The target is an NADPH-dependent FMN reductase-like domain-containing protein: MIAQWFYENLPTDELEFELIDLATFDLPFLDEKALPQTMQYEHEKTKLWSQTIQSLDGFIFIVPQYNWGYPAVLKNALDYLYQEWANKPACLVTFGGHGGTQAQIALRLVMQGLKMPTLAVAPQITLAPSASTEETLAILETYRPLLPAITADFNRLL

The starting design is an 89-residue minibinder: GDDDDGPDSPRGRKRREKEENGEKFKIGLVFEGFSETDRRMFPWFIEQRRAKRVDPEAAADLYDSIEDPEDKLMFLYFVRRAKEKLAEQ

Backbone model:
């Protein structure tokens, strides 16, 4: 829902957007023998993931906060690669009962290590676990004014 | 990075090449958590956007196939938004 809301509502005049569902790639826990810094990948899933990230100029990470962090599936996907991430700007979108404030901090540290500039606009979406579809969509509408600012930040960093 | 903003820098050359080719920078929206409904409807919305249309018969069929009332509301919202976006083009 949230990822699709951004996909459908972000302006497309200057930027093109692609939905990257991590479940589609079905990456096992990191099982490459070589360090990702070498780009010596053995598995076809890893090569496809590398090619996908190489094709992109920037990212919007849209994640819940779990235990003051972000989901393990995202960390695993980030850990598979290294050089493919470098110098590509990232917008950090977190959601949770308190907007995912700690997940923002944790993810920014990883972005620093991957040499990914982070956008100044970093939506922290306060969303109760029990929120209905109608409530969630109404909350998301309050973030609509940030969408042009996201585009502006990407244009500044790209 | 900010000291690399000149027109002949790597960033400046990449930007010029995109403009000359009529290409846009591509941003990946990275997430995980497709519901069963999301897995059925996301590919359809992506295809409609690429085709620059919203097929009303296909939309009605997808709507009827959704069992959860909350997911029906979500689907209708995104169908309406997709139509609005086409009208802005």
């Amino acid at each position: 829902m949230i990822a699709q809301w951004f996909y459908e509502n972000l302006p497309t005049d200057e930027l093109e957007f692609e939905l990257i569902d991590l479940a589609t790639f079905d990456l096992p826990f990191l099982d490459e023998k070589a360090l990702p810094q070498t780009m010596q990948y053995e598995h076809e899933k890893t090569k496809l993931w590398s090619q996908t990230i190489q094709s992109l100029d920037g990212f919007i990470f849209i994640v819940p906060q779990y235990n003051w962090g972000y989901p393990a599936v995202l960390k695993n996907a980030l850990d598979y690669l290294y050089q493919e991430w470098a110098n590509k700007p990232a917008c950090l979108v977190t959601f949770g009962g308190h907007g995912g404030t700690q997940a923002q901090i944790a993810l920014r540290l990883v972005m620093q290590g991957l040499k990914m500039p982070t956008l100044a606009v970093a939506p922290q979406i306060t969303l109760a676990p029990s929120a209905s579809t109608e409530e969630t969509l109404a909350i998301l509408e309050t973030y609509r004014p940030l969408l042009p600012a996201i585009t502006a930040d990407f244009n500044r960093l790209l | 990075g900010d000291d690399d903003d000149g027109p002949d820098s790597p960033r400046g050359r990449k930007r010029r090449e995109k403009e000359e080719n009529g290409e846009k920078f591509k941003i990946g929206l990275v997430f995980e958590g497709f519901s069963e409904t999301d897995r059925r409807m996301f590919p359809w919305f992506i295809e409609q956007r690429r085709a620059k249309r919203v097929d009303p018969e296909a939309a009605a069929d997808l709507y009827d196939s959704i069992e959860d009332p909350e997911d029906k509301l979500m689907f209708l919202y995104f169908v309406r938004r997709a139509k609005e976006k086409l009208a802005e083009q």

The binder's strand, Lys26 to Phe31, pairs with target Glu16 to Leu22 on one side and target Asp57 to Ile62 on the other. Binder helix 1 meets the target's C-terminus, while helices 2 and 4 lie against its N-terminal helix. All structures and outcomes here are computed predictions, and no binding has been measured.

## Candidate 1

Mutating binder Glu32 to Asn, Arg49 to Phe and Glu70 to Leu decreases predicted affinity. Loop residue 32 still touches target Val73, but Phe49 in helix 2 loses the hydrogen bond to the target's Tyr7 backbone, and Leu70 in helix 4 lets go of target Thr133. These lost polar contacts probably matter. The starting design remains the current lead.

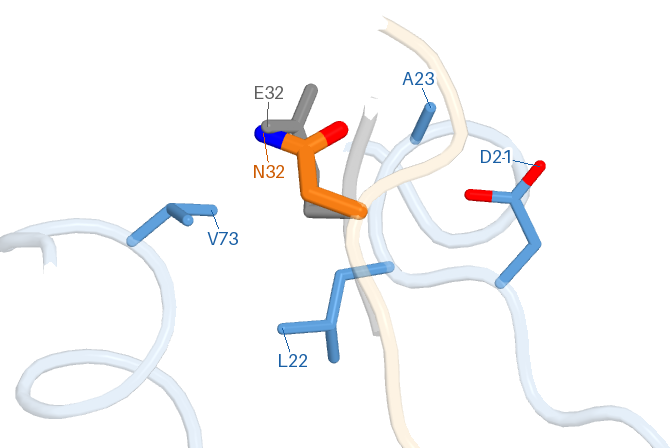
Binder Glu32 (old side chain, gray) to Asn (new, orange), with target Asp21, Leu22 and Val73 in blue. These views use one predicted model apiece and draw its polar contacts as dashes; some don't hold up in repeat predictions, and the text doesn't count them.

## Candidate 2

Lys85 to Arg, in helix 4, is predicted to be helpful. Lysine hydrogen-bonds to the backbone of target Glu8 and Leu10, whereas arginine lies against Glu8 and forms a salt bridge with it. Its broad guanidinium group may suit this oxygen-rich helix end. This candidate becomes the current lead.

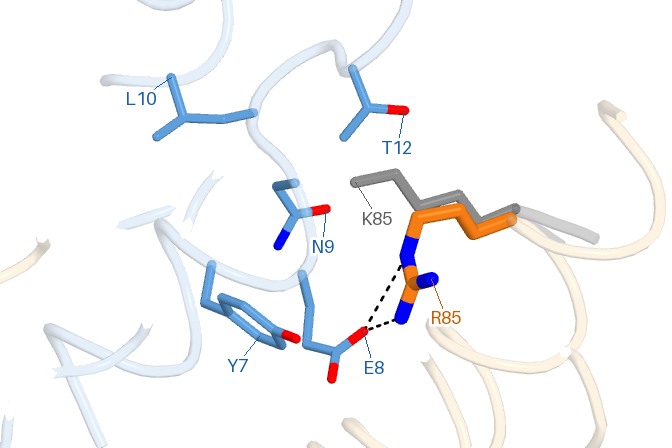
Lys85 to Arg beside target Glu8, Leu10 and Thr12.

## Candidate 3

For Phe31 to Val with Ala82 to Phe, the predicted effect is negative. On the strand, valine keeps the backbone pairing but loses the ring's packing against target Leu19 and Ile20, a plausible cost. Position 82 in helix 4 only grazes target Glu8 either way. Neither mutation is kept.

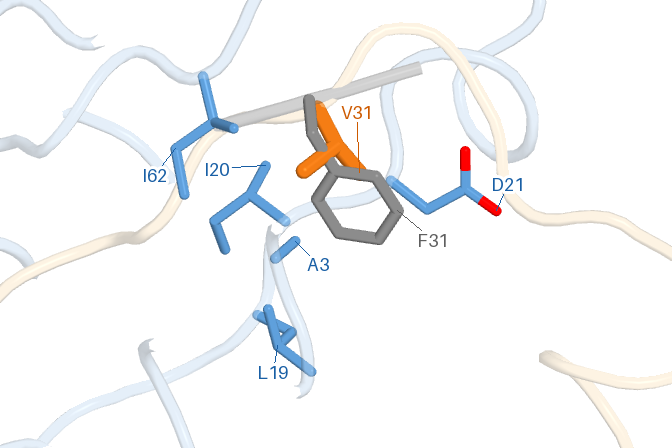
Phe31 to Val among target Ala3, Leu19, Ile20 and Asp21.

## Candidate 4

With Phe34 to Glu and Ile46 to Gln, predicted affinity increases greatly. Loop position 34 has no stable target contact in either design. In helix 2, Gln46 preserves isoleucine's packing against target Leu19, reaches target Tyr7 and hydrogen-bonds to the Leu19 backbone. That amide is the likelier contributor, though it is not tested alone. Both mutations join the current lead.

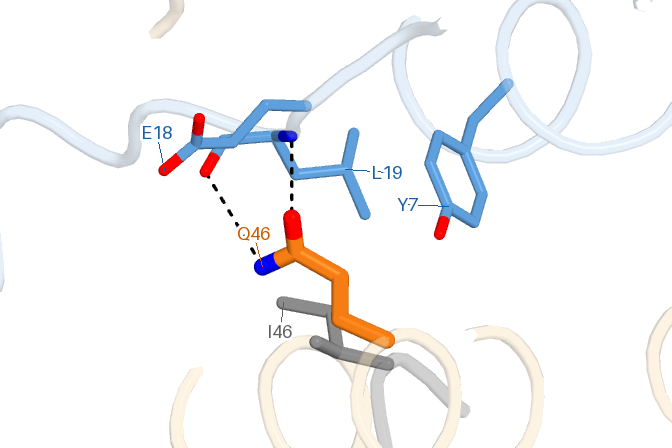
Ile46 to Gln near target Tyr7, Glu18 and Leu19.

## Candidate 5

Leu29 to Lys plus Phe45 to Ser is predicted to be very harmful. Leu29 projects from the strand among target Phe6, Tyr7, Phe17, Leu19, Ile60 and Ile62. Lysine bonds to the Phe6 backbone but loses Ile62, and burying its charge is probably expensive. In helix 2, Ser45 trades packing on target Gln4 for hydrogen bonds to target Gln4 and Glu8 and contact with Tyr7. Both are dropped.

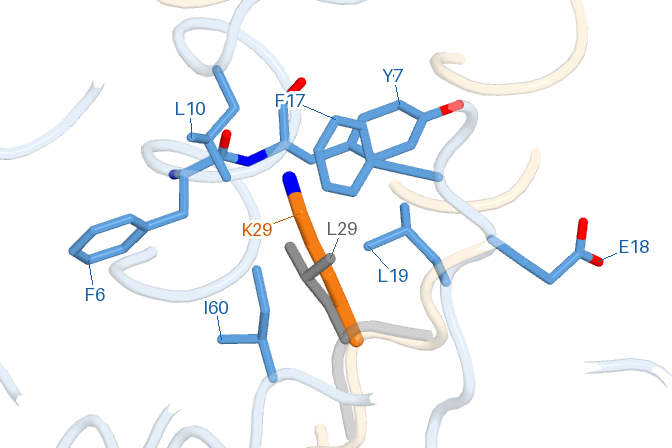
Leu29 to Lys among target Phe6, Tyr7, Phe17 and Ile60.

## Candidate 6

Combining Met41 to His, Arg49 to Tyr and Arg81 to Thr has a strongly negative predicted effect. Tyr49 still packs but loses the hydrogen bond to target Tyr7 and the salt bridge to target Glu8. In helix 4, the short Thr81 gives up bonds to target Glu8 and Asn9. Position 41 has little contact to lose, which points toward the arginines. The current lead stands.

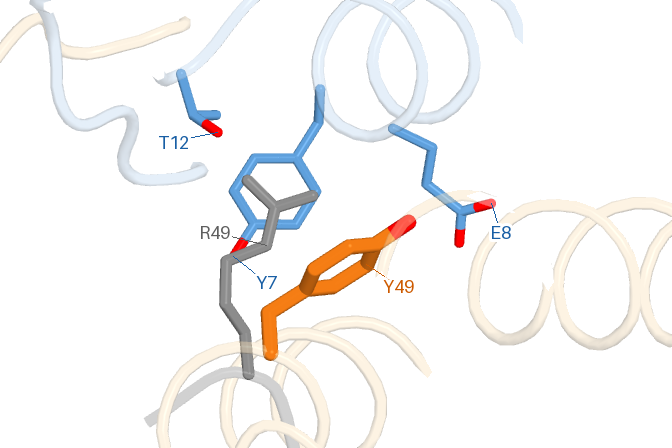
Arg49 to Tyr beside target Tyr7 and Glu8.

## Candidate 7

Met41 to Phe, Phe42 to Trp and Glu70 to Asn leave predicted affinity about unchanged. In helix 2, Phe41 finds no lasting contact, while Trp42 leaves target Gln4 and gains a hydrogen bond to target Asp21. Asn70 touches target Thr133 without the former hydrogen bonds. Gains and losses may cancel, and nothing is carried forward.

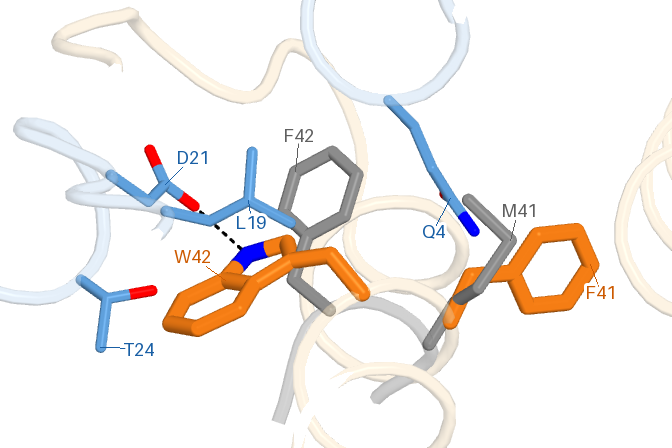
Phe42 to Trp and Met41 to Phe, with target Gln4, Leu19 and Asp21.

## Candidate 8

Val30 to Ile together with Arg85 to Lys is predicted to be harmless. On the strand, isoleucine adds target Phe59 and Trp85 to valine's contacts with target Ile20, Leu22 and Phe61. Binder Lys85 lacks the hydrogen bonds that arginine now makes to target Glu8 and Thr12, perhaps offsetting the extra packing. The current lead is retained.

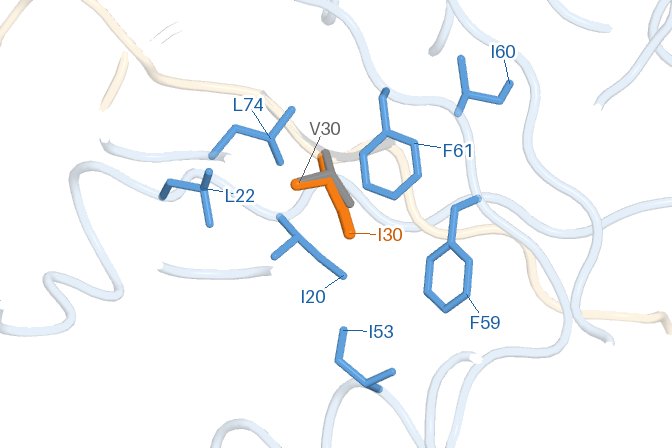
Val30 to Ile among target Ile20, Leu22, Phe59 and Phe61.

## Candidate 9

Gly33 to Pro, Asp38 to Glu and Phe42 to His have a positive predicted effect. Pro33 replaces a backbone hydrogen bond to target Asp21 with packing and may stiffen the loop. In helix 2, the longer Glu38 bonds to the backbone of target Met1, where aspartate has no steady contact. His42 exchanges packing on target Gln4 and Leu19 for a hydrogen bond to Asp21. All three enter the current lead, their separate contributions unresolved.

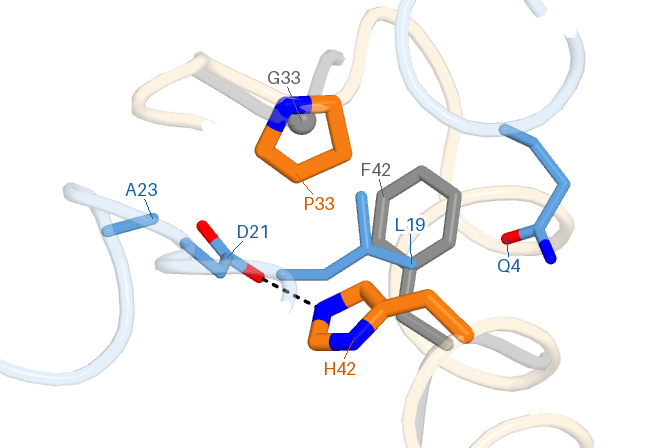
Phe42 to His and Gly33 to Pro near target Gln4, Leu19 and Asp21.

## Candidate 10

After Leu29 to Trp, Val30 to Phe and Arg81 to Lys, predicted affinity decreases sharply. The rings reach new target residues, including Ala3 and Trp49, yet binder Phe31 loses its backbone pairing with target Ile20 and Leu22, suggesting that bulk displaces the strand. Lys81 also loses hydrogen bonds to target Glu8 and Asn9. The set is discarded.

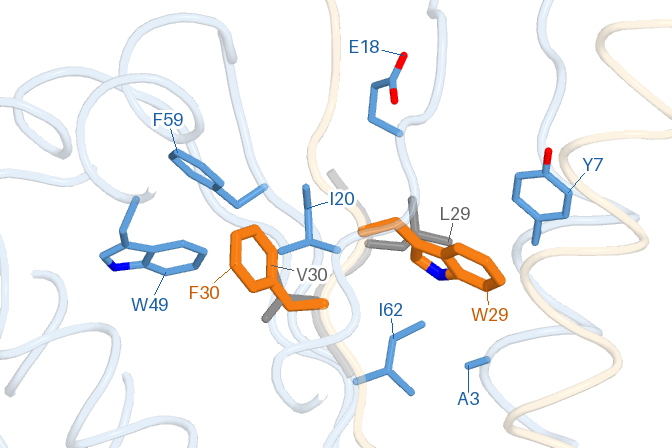
Leu29 to Trp and Val30 to Phe, with target Ala3, Tyr7, Ile20 and Trp49.

## Candidate 11

Changing Phe45 to Lys and Ala82 to Lys is predicted to be highly harmful. Lys45 keeps contact with target Gln4 and adds a hydrogen bond, but binder Met41 and Gln46 lose their packing on target Gln4 and Tyr7, respectively. Position 82 still only brushes target Glu8. The phenyl ring may help seat helix 2, and the current lead keeps both original residues.

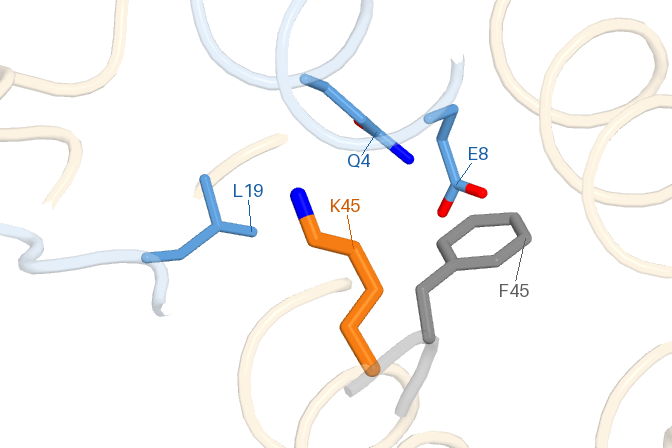
Phe45 to Lys beside target Gln4 and Glu8.

## Candidate 12

For Tyr77 to Leu with Arg85 to Leu, the predicted effect is strongly negative. Leu77 keeps target Leu137 but loses both packing and a hydrogen bond with target Trp5. Leu85 touches target Glu8 without arginine's bonds to target Glu8, Leu10 and Thr12. Helix 4 seems to need more than aliphatic contact here, and neither mutation is kept.

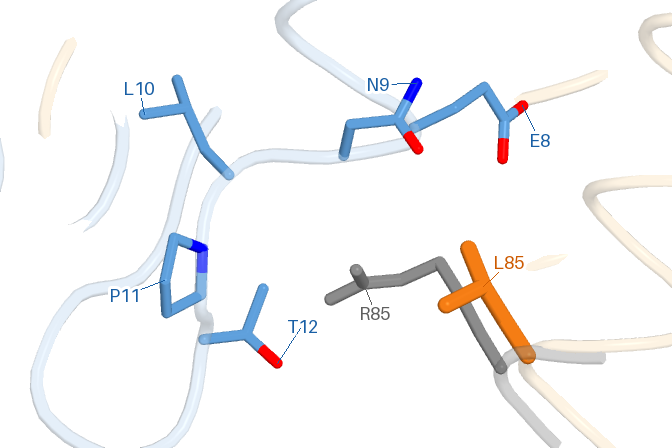
Arg85 to Leu near target Glu8, Leu10 and Thr12.

## Candidate 13

Pro33 to Lys alone decreases predicted affinity. This loop position shifts from target Asp21 to target Tyr66, and binder His42 also loses its hold on Asp21. Proline's rigidity may therefore organize neighboring contacts, and it stays in the current lead.

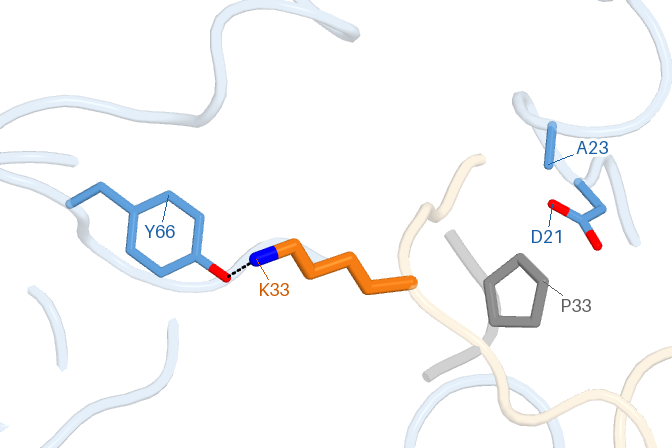
Pro33 to Lys, with target Asp21, Ala23 and Tyr66.

## Candidate 14

Binder Glu57 to Lys has an essentially neutral predicted effect. Neither side chain at this helix 3 position makes lasting contact with the target, which probably explains why charge reversal is tolerated. The mutation is not adopted.

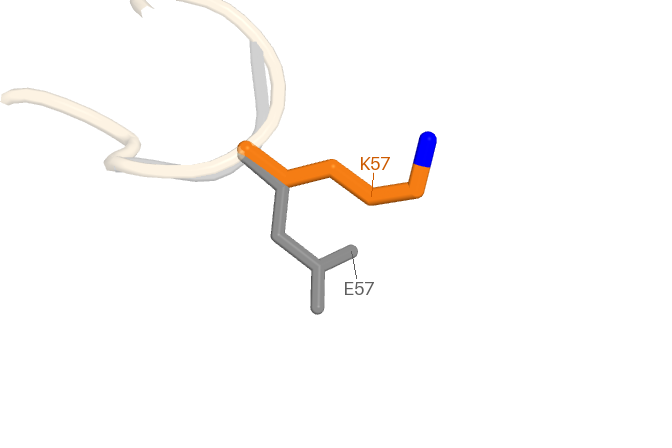
Glu57 to Lys, with no target residue near enough to draw.

## Candidate 15

With Gly28 to Ala and Arg85 to Lys, predicted affinity stays about level. Ala28 preserves strand pairing and adds packing against target Ile20, Leu56 and Phe59, though binder Val30 loses Ile20. Lys85 again lacks the bonds to target Glu8 and Thr12. A methyl group appears to fit at position 28, but the current lead is unchanged.

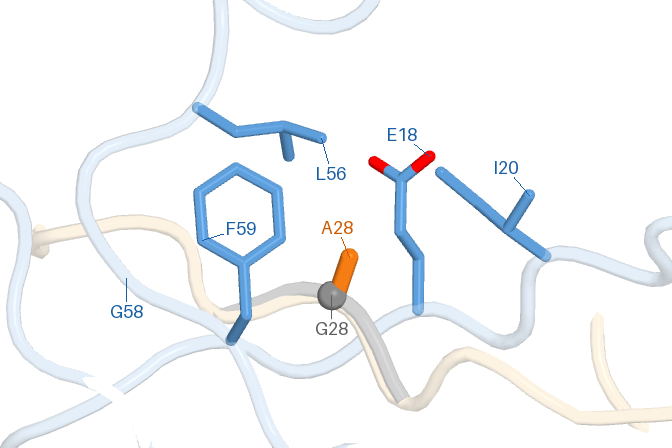
Gly28 to Ala near target Ile20, Leu56 and Phe59.

## Candidate 16

Phe25 to Ala, Lys26 to Ala and Arg85 to Gln are together predicted to be harmless. At the strand's entrance, Ala25 loses target Leu158, and Ala26 loses target Glu16 and the salt bridge to target Glu18. Their backbone hydrogen bonds survive and may matter more. Gln85, like arginine, bonds to the backbone of target Glu8 and Leu10. None is carried forward.

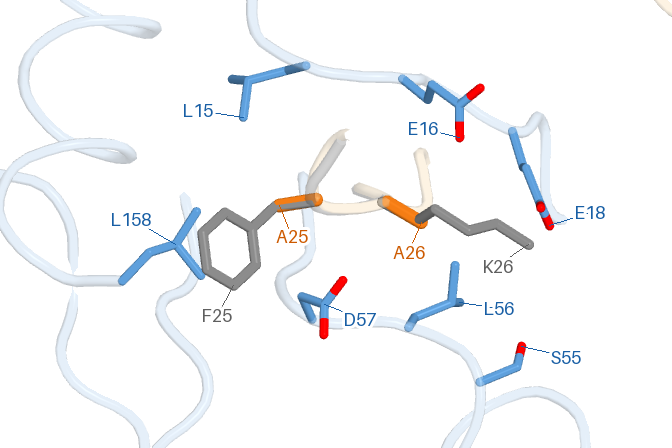
Lys26 to Ala and Phe25 to Ala, with target Glu16, Glu18, Asp57 and Leu158.

## Candidate 17

Lys26 to Arg, Phe31 to Val and His42 to Met make little difference to predicted affinity. Arg26 keeps the salt bridge to target Glu18 and adds a bond to the target's Ser55 backbone. Val31 sheds packing on target Leu19, Ile20 and Asp21. Met42 loses the hydrogen bond to Asp21 but covers Leu19, possibly compensating. The current lead stands.

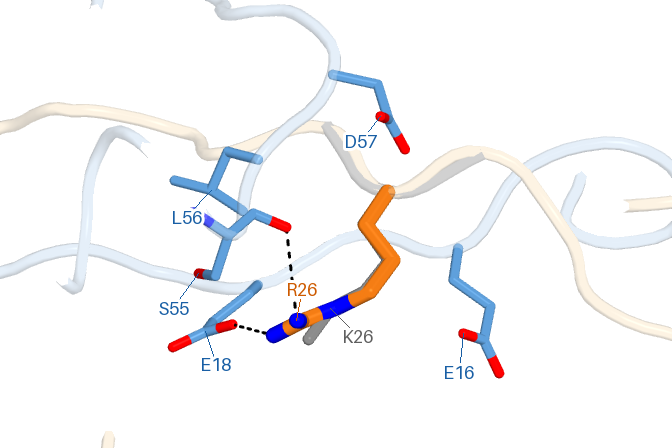
Lys26 to Arg beside target Glu16, Glu18 and Ser55.

## The design and its interface

Candidate 9 is best overall, with predicted affinity far above the start. It carries Gly33 to Pro, Phe34 to Glu, Asp38 to Glu, Phe42 to His, Ile46 to Gln and Lys85 to Arg.

Its sequence is: GDDDDGPDSPRGRKRREKEENGEKFKIGLVFEPESETERRMHPWFQEQRRAKRVDPEAAADLYDSIEDPEDKLMFLYFVRRAKERLAEQ

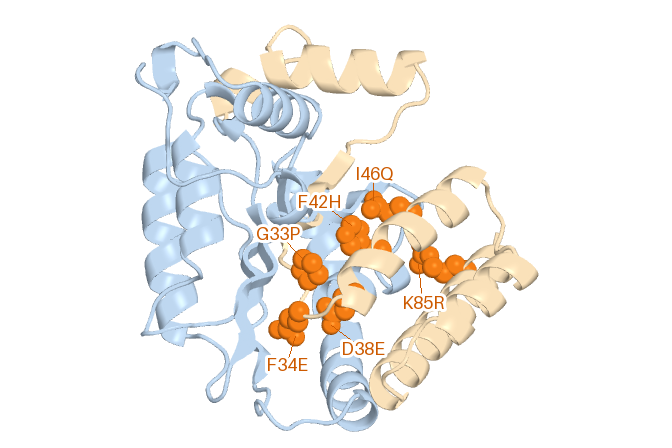
The whole complex, with the target pale blue, the binder pale orange and side chains that differ from the start as orange spheres.

The predictions favor a binder strand paired along both edges, with hydrophobic side chains at 27, 29, 30 and 31. Leucine suits 29, and valine or isoleucine suits 30, while candidates with charge at 29 or large rings at both fare much worse. The side chains at binder positions 25, 26 and 57 appear less demanding.

Around the strand, the favored binder has Pro33, Phe45 and side chains that both pack and hydrogen-bond: Gln46 at target Leu19, Tyr77 at target Trp5, and Arg49 and Arg81 along target Tyr7 to Asn9. Binder position 85 favors a long hydrogen-bond donor, with arginine ahead of lysine when compared alone. Although most evidence comes from combined mutations, the predictions argue against replacing these polar anchors with hydrophobic residues, or gaining packing at the expense of strand pairing.